Editing a minibinder against an actinomycete acyl dehydratase

The binder covers a patch of an acyl dehydratase from Actinomycetes that consists mostly of loops. On one side, a helix runs into a loop that offers small side chains, a phenylalanine and accessible backbone. On the other, a positively charged strand and a proline-rich stretch lie near a polar loop.

Target sequence: MPTDTHVVVCDDLDALRGLNCSELPSSDWWLIDQDVIDLFAHATGDHQWIHVDTERAAASAFGTTIAHGYLSLSLVGPLLASVLTVQNCSQVLNYGLEKVRFPAPLASGTRVRLQSRIAAVTEVPGGVSVTVHATLQAEGQNKPVCVAEAVYRYLS

The starting design, a 92-residue minibinder, meets this surface with three helices and a loop.

Starting sequence: GDGDVPPGIREEAVKELAVLAQPIFDRAMAKIAEIKKKYKKGSPEAIALLQQVYEAAGDEFAVYAKQYRDAGRLNKDQQDEVEDDFGHMFLQ

Structure prediction before any mutation:
């Protein structure tokens, strides 16, 4: 059965300002399989054996290939967009990051989902700057695979 | 509370935690070796068991890291750092 994914819809930037210090709904689960990891390796040129050599990784202590840490981080934006829509804004900019950690590796073939909260909404020229505290959770695991403080700017 | 921890106290805490980490890591590696003898490399069964060993070792170490945090010898960021460093031992 499809999950009932809740999307927060802000009609405008004023509605977004009202979400300051709010927890957002969890995203749906996304599967990160070897095909996805191989595409990221190709795009970035990072072909370290731990990501792409399935036979060698199977022989290693960890026992399978793992996603690049930056692949996990790269999922924060699209997963956030799946639970937060802001209407009547001209642009959303991926402005930057503050603190990022990769507490546990993301094993190939694992489903992940985003848990996030809006930690700050501050005024900037032309819009607002939104700091999102994001945790990328791996299914069946206590430790997250990515913890990030991501900054997005929403322009009027 | 959770303010800065004097460098000398923090340095000693990290050294003590490294000593505590070693037997946890050694036991986990022994379990990994047993799983590799019993299960086909790359099989779903092997992968699931290896992940369980990794998770359990991290949980065991986390108990010590929390004790050091509660004793004021680490702050929260330093607790996170030592736990992450422990997990990274498995990625050599």
């Amino acid at each position: 059965m499809p999950t009932d994914t809740h999307v927060v819809v802000c009609d405008d930037l004023d509605a977004l300002r009202g979400l300051n210090c709010s927890e957002l709904p969890s995203s749906d689960w996304w599967l990160i399989d070897q095909d996805v990891i191989d595409l990221f390796a190709h795009a970035t040129g990072d072909h370290q054996w731990i990501h792409v050599d399935t036979e060698r990784a199977a022989a290693s202590a960890f026992g399978t290939t793992i996603a690049h840490g930056y692949l996990s981080l790269s999922l924060v934006g699209p997963l956030l967009a799946s639970v937060l829509t802001v209407q009547n804004c001209s642009q959303v900019l991926n402005y930057g990051l503050e603190k990022v950690r990769f507490p546990a590796p993301l094993a190939s073939g694992t489903r992940v989902r985003l848990q996030s909260r809006i930690a700050a909404v501050t005024e900037v020229p032309g819009g607002v700057s939104v700091t999102v505290h994001a945790t990328l959770q791996a299914e069946g695991q206590n430790k997250p695979v990515c913890v990030a403080e991501a900054v997005y700017r929403y322009l009027s | 509370g959770d303010g800065d921890v004097p460098p000398g106290i923090r340095e000693e805490a990290v050294k003590e935690l490294a000593v505590l980490a070693q037997p946890i890591f050694d036991r986990a590696m022994a379990k990994i070796a047993e799983i590799k003898k019993k299960y086909k490399k790359g099989s779903p069964e092997a992968i699931a068991l290896l992940q369980q060993v990794y998770e359990a070792a991290g949980d065991e170490f986390a108990v010590y890291a929390k004790q050091y945090r509660d004793a004021g010898r680490l702050n929260k960021d330093q607790q996170d750092e030592v736990e992450d460093d422990f997990g990274h031992m498995f990625l050599q």

All structures and outcomes here are computed, so treat them as plausible predictions that no experiment has checked. Each step edits the running best, and its edits carry forward only if they improve on it.

The first step, I32→H in binder helix 1, is predicted to destabilize the complex. Isoleucine only grazes target A61, whereas histidine rests against it and hydrogen-bonds to the backbone of target S60 and A61. These added contacts do not explain the result, though partly burying a polar ring may cost more than its bonds repay. I32 stays.

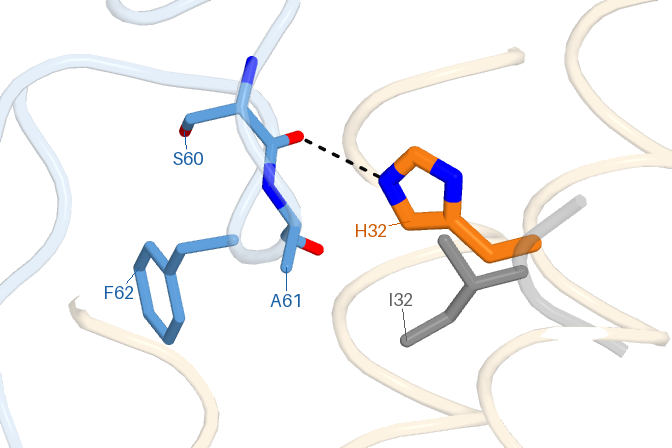
I32→H beside target S60, A61 and F62, with the old side chain gray, the new one orange and target residues blue. Only one of the repeated predictions is pictured each time, with dashes for its possible hydrogen bonds; a bond that most other predictions lack is treated as absent in the text.

Pairing D59→E in helix 2 with E83→M in helix 3 is expected to reduce affinity sharply. Beforehand, binder D59 lies at the fringe of target N142, and binder E83 forms a salt bridge with target K143. Methionine cannot keep that bridge, but the edited binder has no reliable placement, so its contacts are unknown and neither edit can be singled out. Both are dropped.

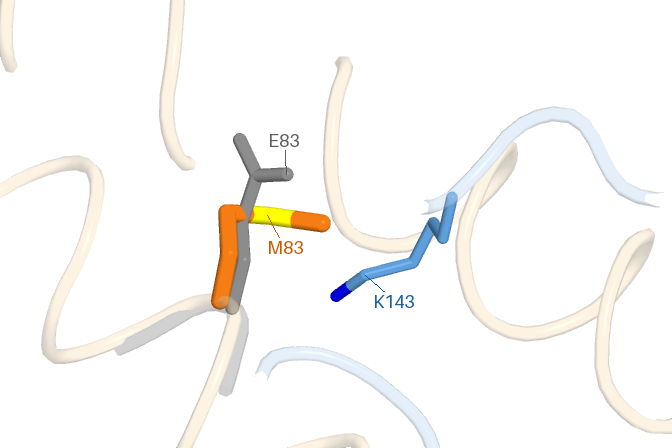
E83→M beside target K143.

Next come K41→A in the binder's loop and Y54→R in helix 2, which together are predicted to stabilize the complex. Lysine lies against target A58 and A59, while alanine keeps only A58. Tyrosine packs against target F62 and P105; arginine gives up P105 but stays on F62 and hydrogen-bonds to its backbone. Binder Q51 also gains a bond to the backbone of target G140. Arginine's long stem and polar tip may suit this site, although the step cannot divide the credit. The pair enters the running best.

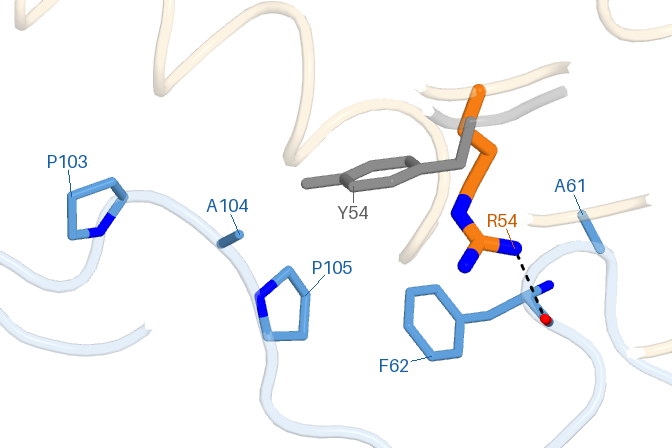
Y54→R among target A61, F62, P103, A104 and P105.

A large loss of affinity is expected from E83→R with D84→A, both in helix 3. Binder D84 forms salt bridges with target R101 and K143 and leans on P103, whereas alanine holds no lasting contact. Binder E83, by now only marginally touching target K143, becomes a positive charge beside that lysine. Binder E55 and D59 also lose their bonds to target N142. Lost attraction and new repulsion probably combine, and both acids are retained.

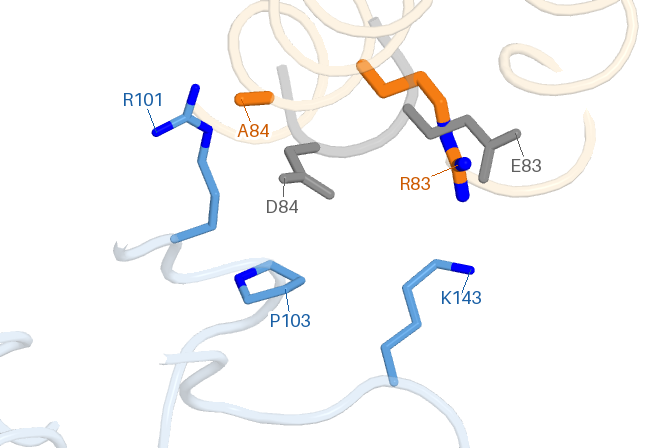
D84→A and E83→R facing target R101, P103 and K143.

F90→T, further along helix 3, is predicted to destabilize the complex greatly. Phenylalanine makes only light contact with target A61 and F62, and threonine just brushes A61. The effects spread, however: binder M29 comes off target A61, and binder R54 stops packing against target F62. The large ring may support the surrounding interface more than its direct contacts suggest. F90 remains.

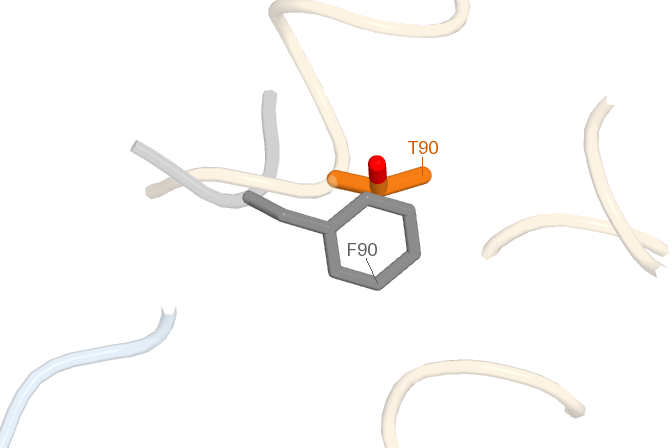
F90→T, with no target residue near enough to be drawn.

With I47→V in helix 2, expected affinity is essentially unchanged. Isoleucine sits against target T64, and valine reaches both G63 and T64. Nearby contacts reshuffle, with the hydrogen bond from binder R54 moving from the backbone of target F62 to that of A61. Either branched hydrophobic residue seems adequate, and the running best keeps I47.

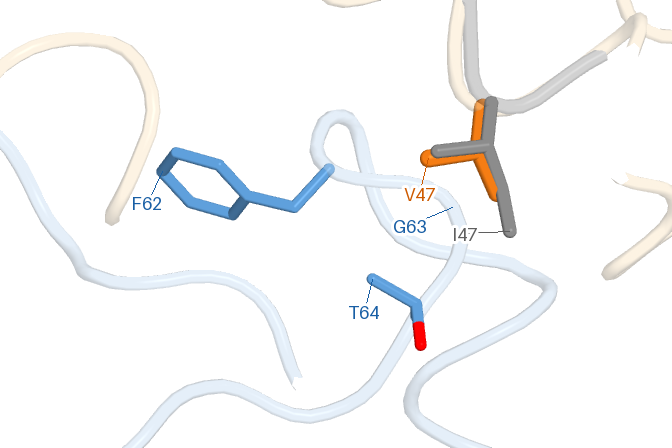
I47→V next to target F62, G63 and T64.

Combining A41→L in the loop with D77→T in helix 3 is predicted to leave the complex about as stable as before. Leucine extends the packing from target A58 to A59, while threonine forfeits the salt bridge to target K99. Both changes may be minor, or they may cancel. Neither is carried forward.

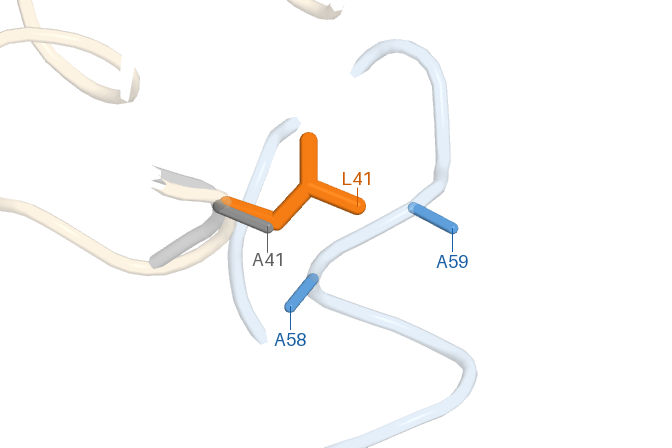
A41→L alongside target A58 and A59.

The edit E55→L in helix 2 is expected to reduce affinity. Glutamate rests on target N142 and hydrogen-bonds to its backbone; leucine's side chain cannot make that bond and settles against target Q141. The bonds from binder Q51 to target G140 and from binder D59 to target N142 also go, although Q51 finds target Q141 instead. E55 appears to organize a small polar network, and it stays.

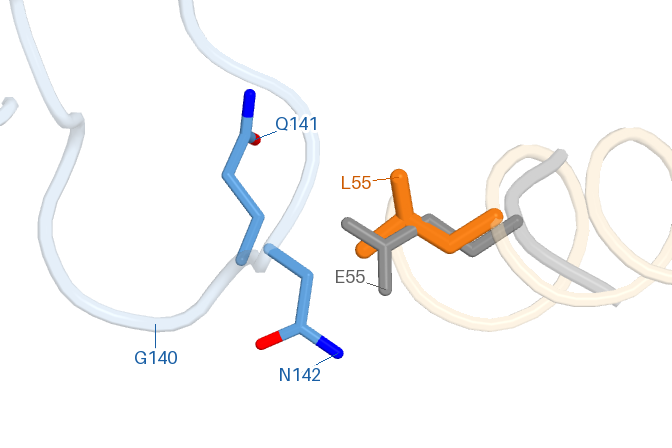
E55→L near target G140, Q141 and N142.

Together, I47→R and L50→V in helix 2 are predicted to destabilize the complex. Arginine preserves the packing against target T64 and adds a bond to the backbone of target S108. Leucine skims target A61, F62 and G63, while the shorter valine no longer reaches G63, and binder L91 separates from target I66. Looser packing may outweigh the new bond, but the contacts give no clear cause. The pair is set aside.

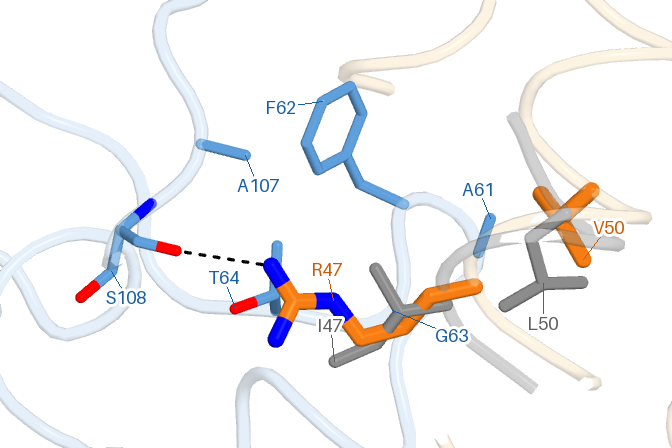
I47→R and L50→V with target A61 through T64, A107 and S108.

In helix 1, K36→H is expected to enhance affinity. In the running best, lysine hydrogen-bonds to the backbone of target A59. Histidine bonds to the backbone of both A59 and S60 and also packs against A59. Binder I32 replaces M29 against target A61, and binder R54 shifts its bond to the A61 backbone. A compact polar ring plausibly fits the end of this target helix better than a flexible lysine. H36 joins the running best.

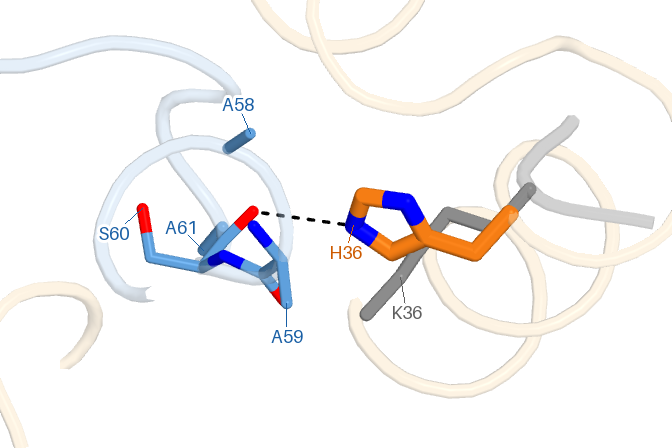
K36→H beside target A58, A59, S60 and A61.

L91→A, near the end of helix 3, is predicted to stabilize the complex. Both side chains pack against target F62, so the direct contact does not explain the gain. Elsewhere, the salt bridge with target K143 passes from binder D84 to binder E83, which suggests that the smaller residue lets the helix seat differently. A91 is carried forward.

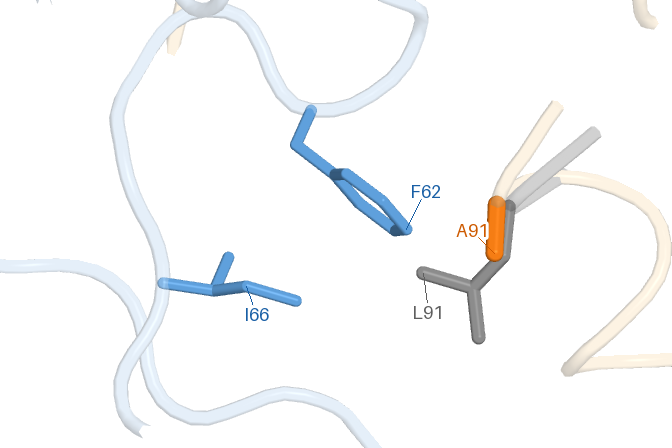
L91→A next to target F62 and I66.

Reduced affinity is expected from D84→E in helix 3. Glutamate keeps the salt bridge with target R101 and adds packing against R101 and P103. However, binder H88 loses its bond to the backbone of target F102, as does binder D59 its bond to target N142. Since the charge is unchanged, the extra length probably disturbs these other contacts. D84 is kept.

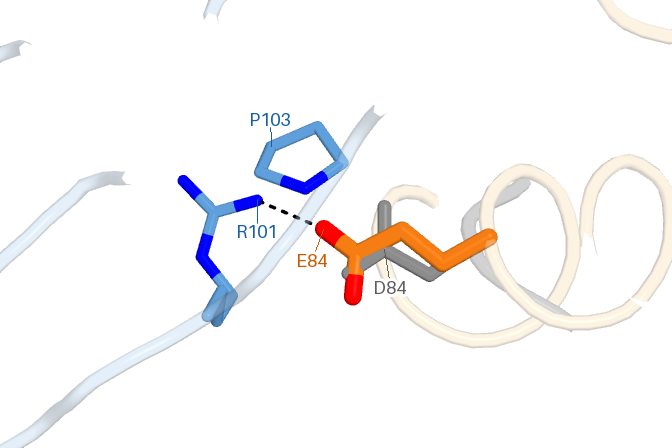
D84→E facing target R101 and P103.

The step that joins D77→S and D84→Y in helix 3 is predicted to destabilize the complex severely. The aspartates' salt bridges to target K99 and R101 give way to a serine hydrogen bond with R101 and tyrosine packing against target F102. Bonds from binder E55 and D59 to target N142 disappear too. Position 84 is the likelier cause, since an earlier pair tolerates losing D77, but this step does not isolate it. Neither edit is retained.

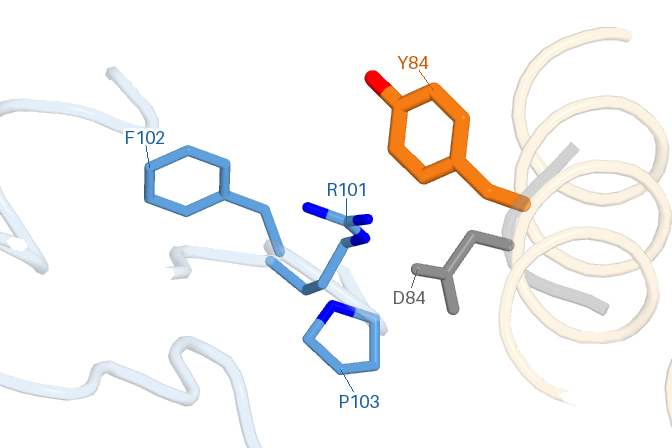
D84→Y beside target R101, F102 and P103.

E55→L, now made with H36 and A91 in place, is again expected to reduce affinity. Glutamate's hold on target N142 is lost, and this time leucine finds no steady partner. Binder Q51 and D59 lose the same bonds as before, strengthening the inference that E55 supports its neighbors. The running best is unchanged.

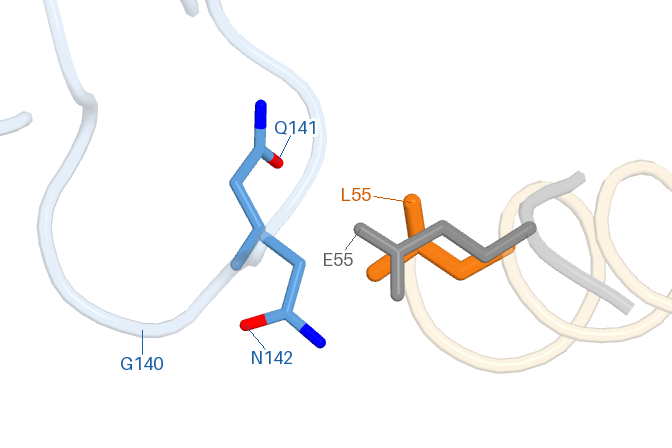
E55→L alongside target G140, Q141 and N142.

R54→F in helix 2 is predicted to destabilize the complex. Phenylalanine packs against target F62 and P105, as the starting tyrosine does, but lacks arginine's bond to the backbone of target A61. This single edit suggests that bonding to the loop backbone is worth more here than aromatic packing against the proline. R54 stays.

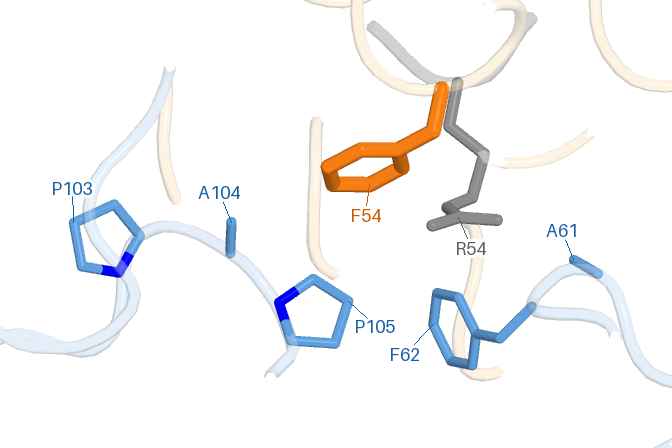
R54→F among target A61, F62, P103, A104 and P105.

The best design overall carries K36→H, K41→A, Y54→R and L91→A. It is predicted to form a far more stable complex than the starting design, with a confidently modelled interface.

Final sequence: GDGDVPPGIREEAVKELAVLAQPIFDRAMAKIAEIHKKYKAGSPEAIALLQQVREAAGDEFAVYAKQYRDAGRLNKDQQDEVEDDFGHMFAQ

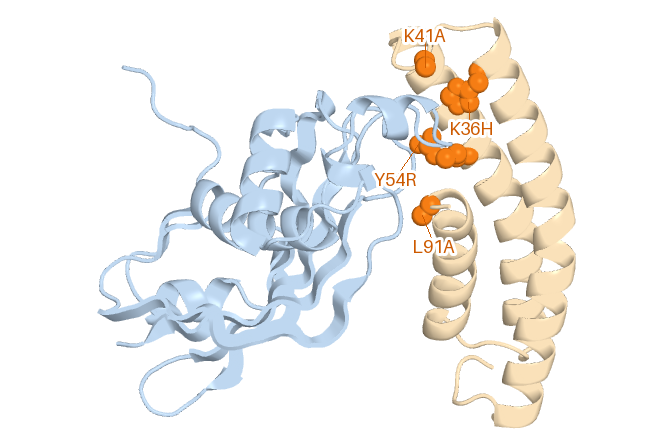
The whole final complex, with the target pale blue, the binder pale orange and side chains that differ from the start as orange spheres.

Along target A58 to T64, the predictions favor binder side chains that both pack and hydrogen-bond to backbone at positions 36 and 54, here histidine and arginine. Around them, they favor nonpolar residues: isoleucine at 32, isoleucine or valine at 47, a large ring at 90 and a small side chain at 91. Target G140 to N142 is best met by polar binder residues Q51, E55 and D59. Target R101 and K143 call for acids on helix 3, namely D80, E83 and the short D84, while binder D77 appears less essential.

The predictions disfavor leucine at binder position 55, phenylalanine at 54, threonine at 90, a longer acid at 84 and combinations that remove the negative charge at 83 or 84. They also warn against judging by added contacts alone, since histidine at 32 makes new hydrogen bonds yet lowers expected affinity.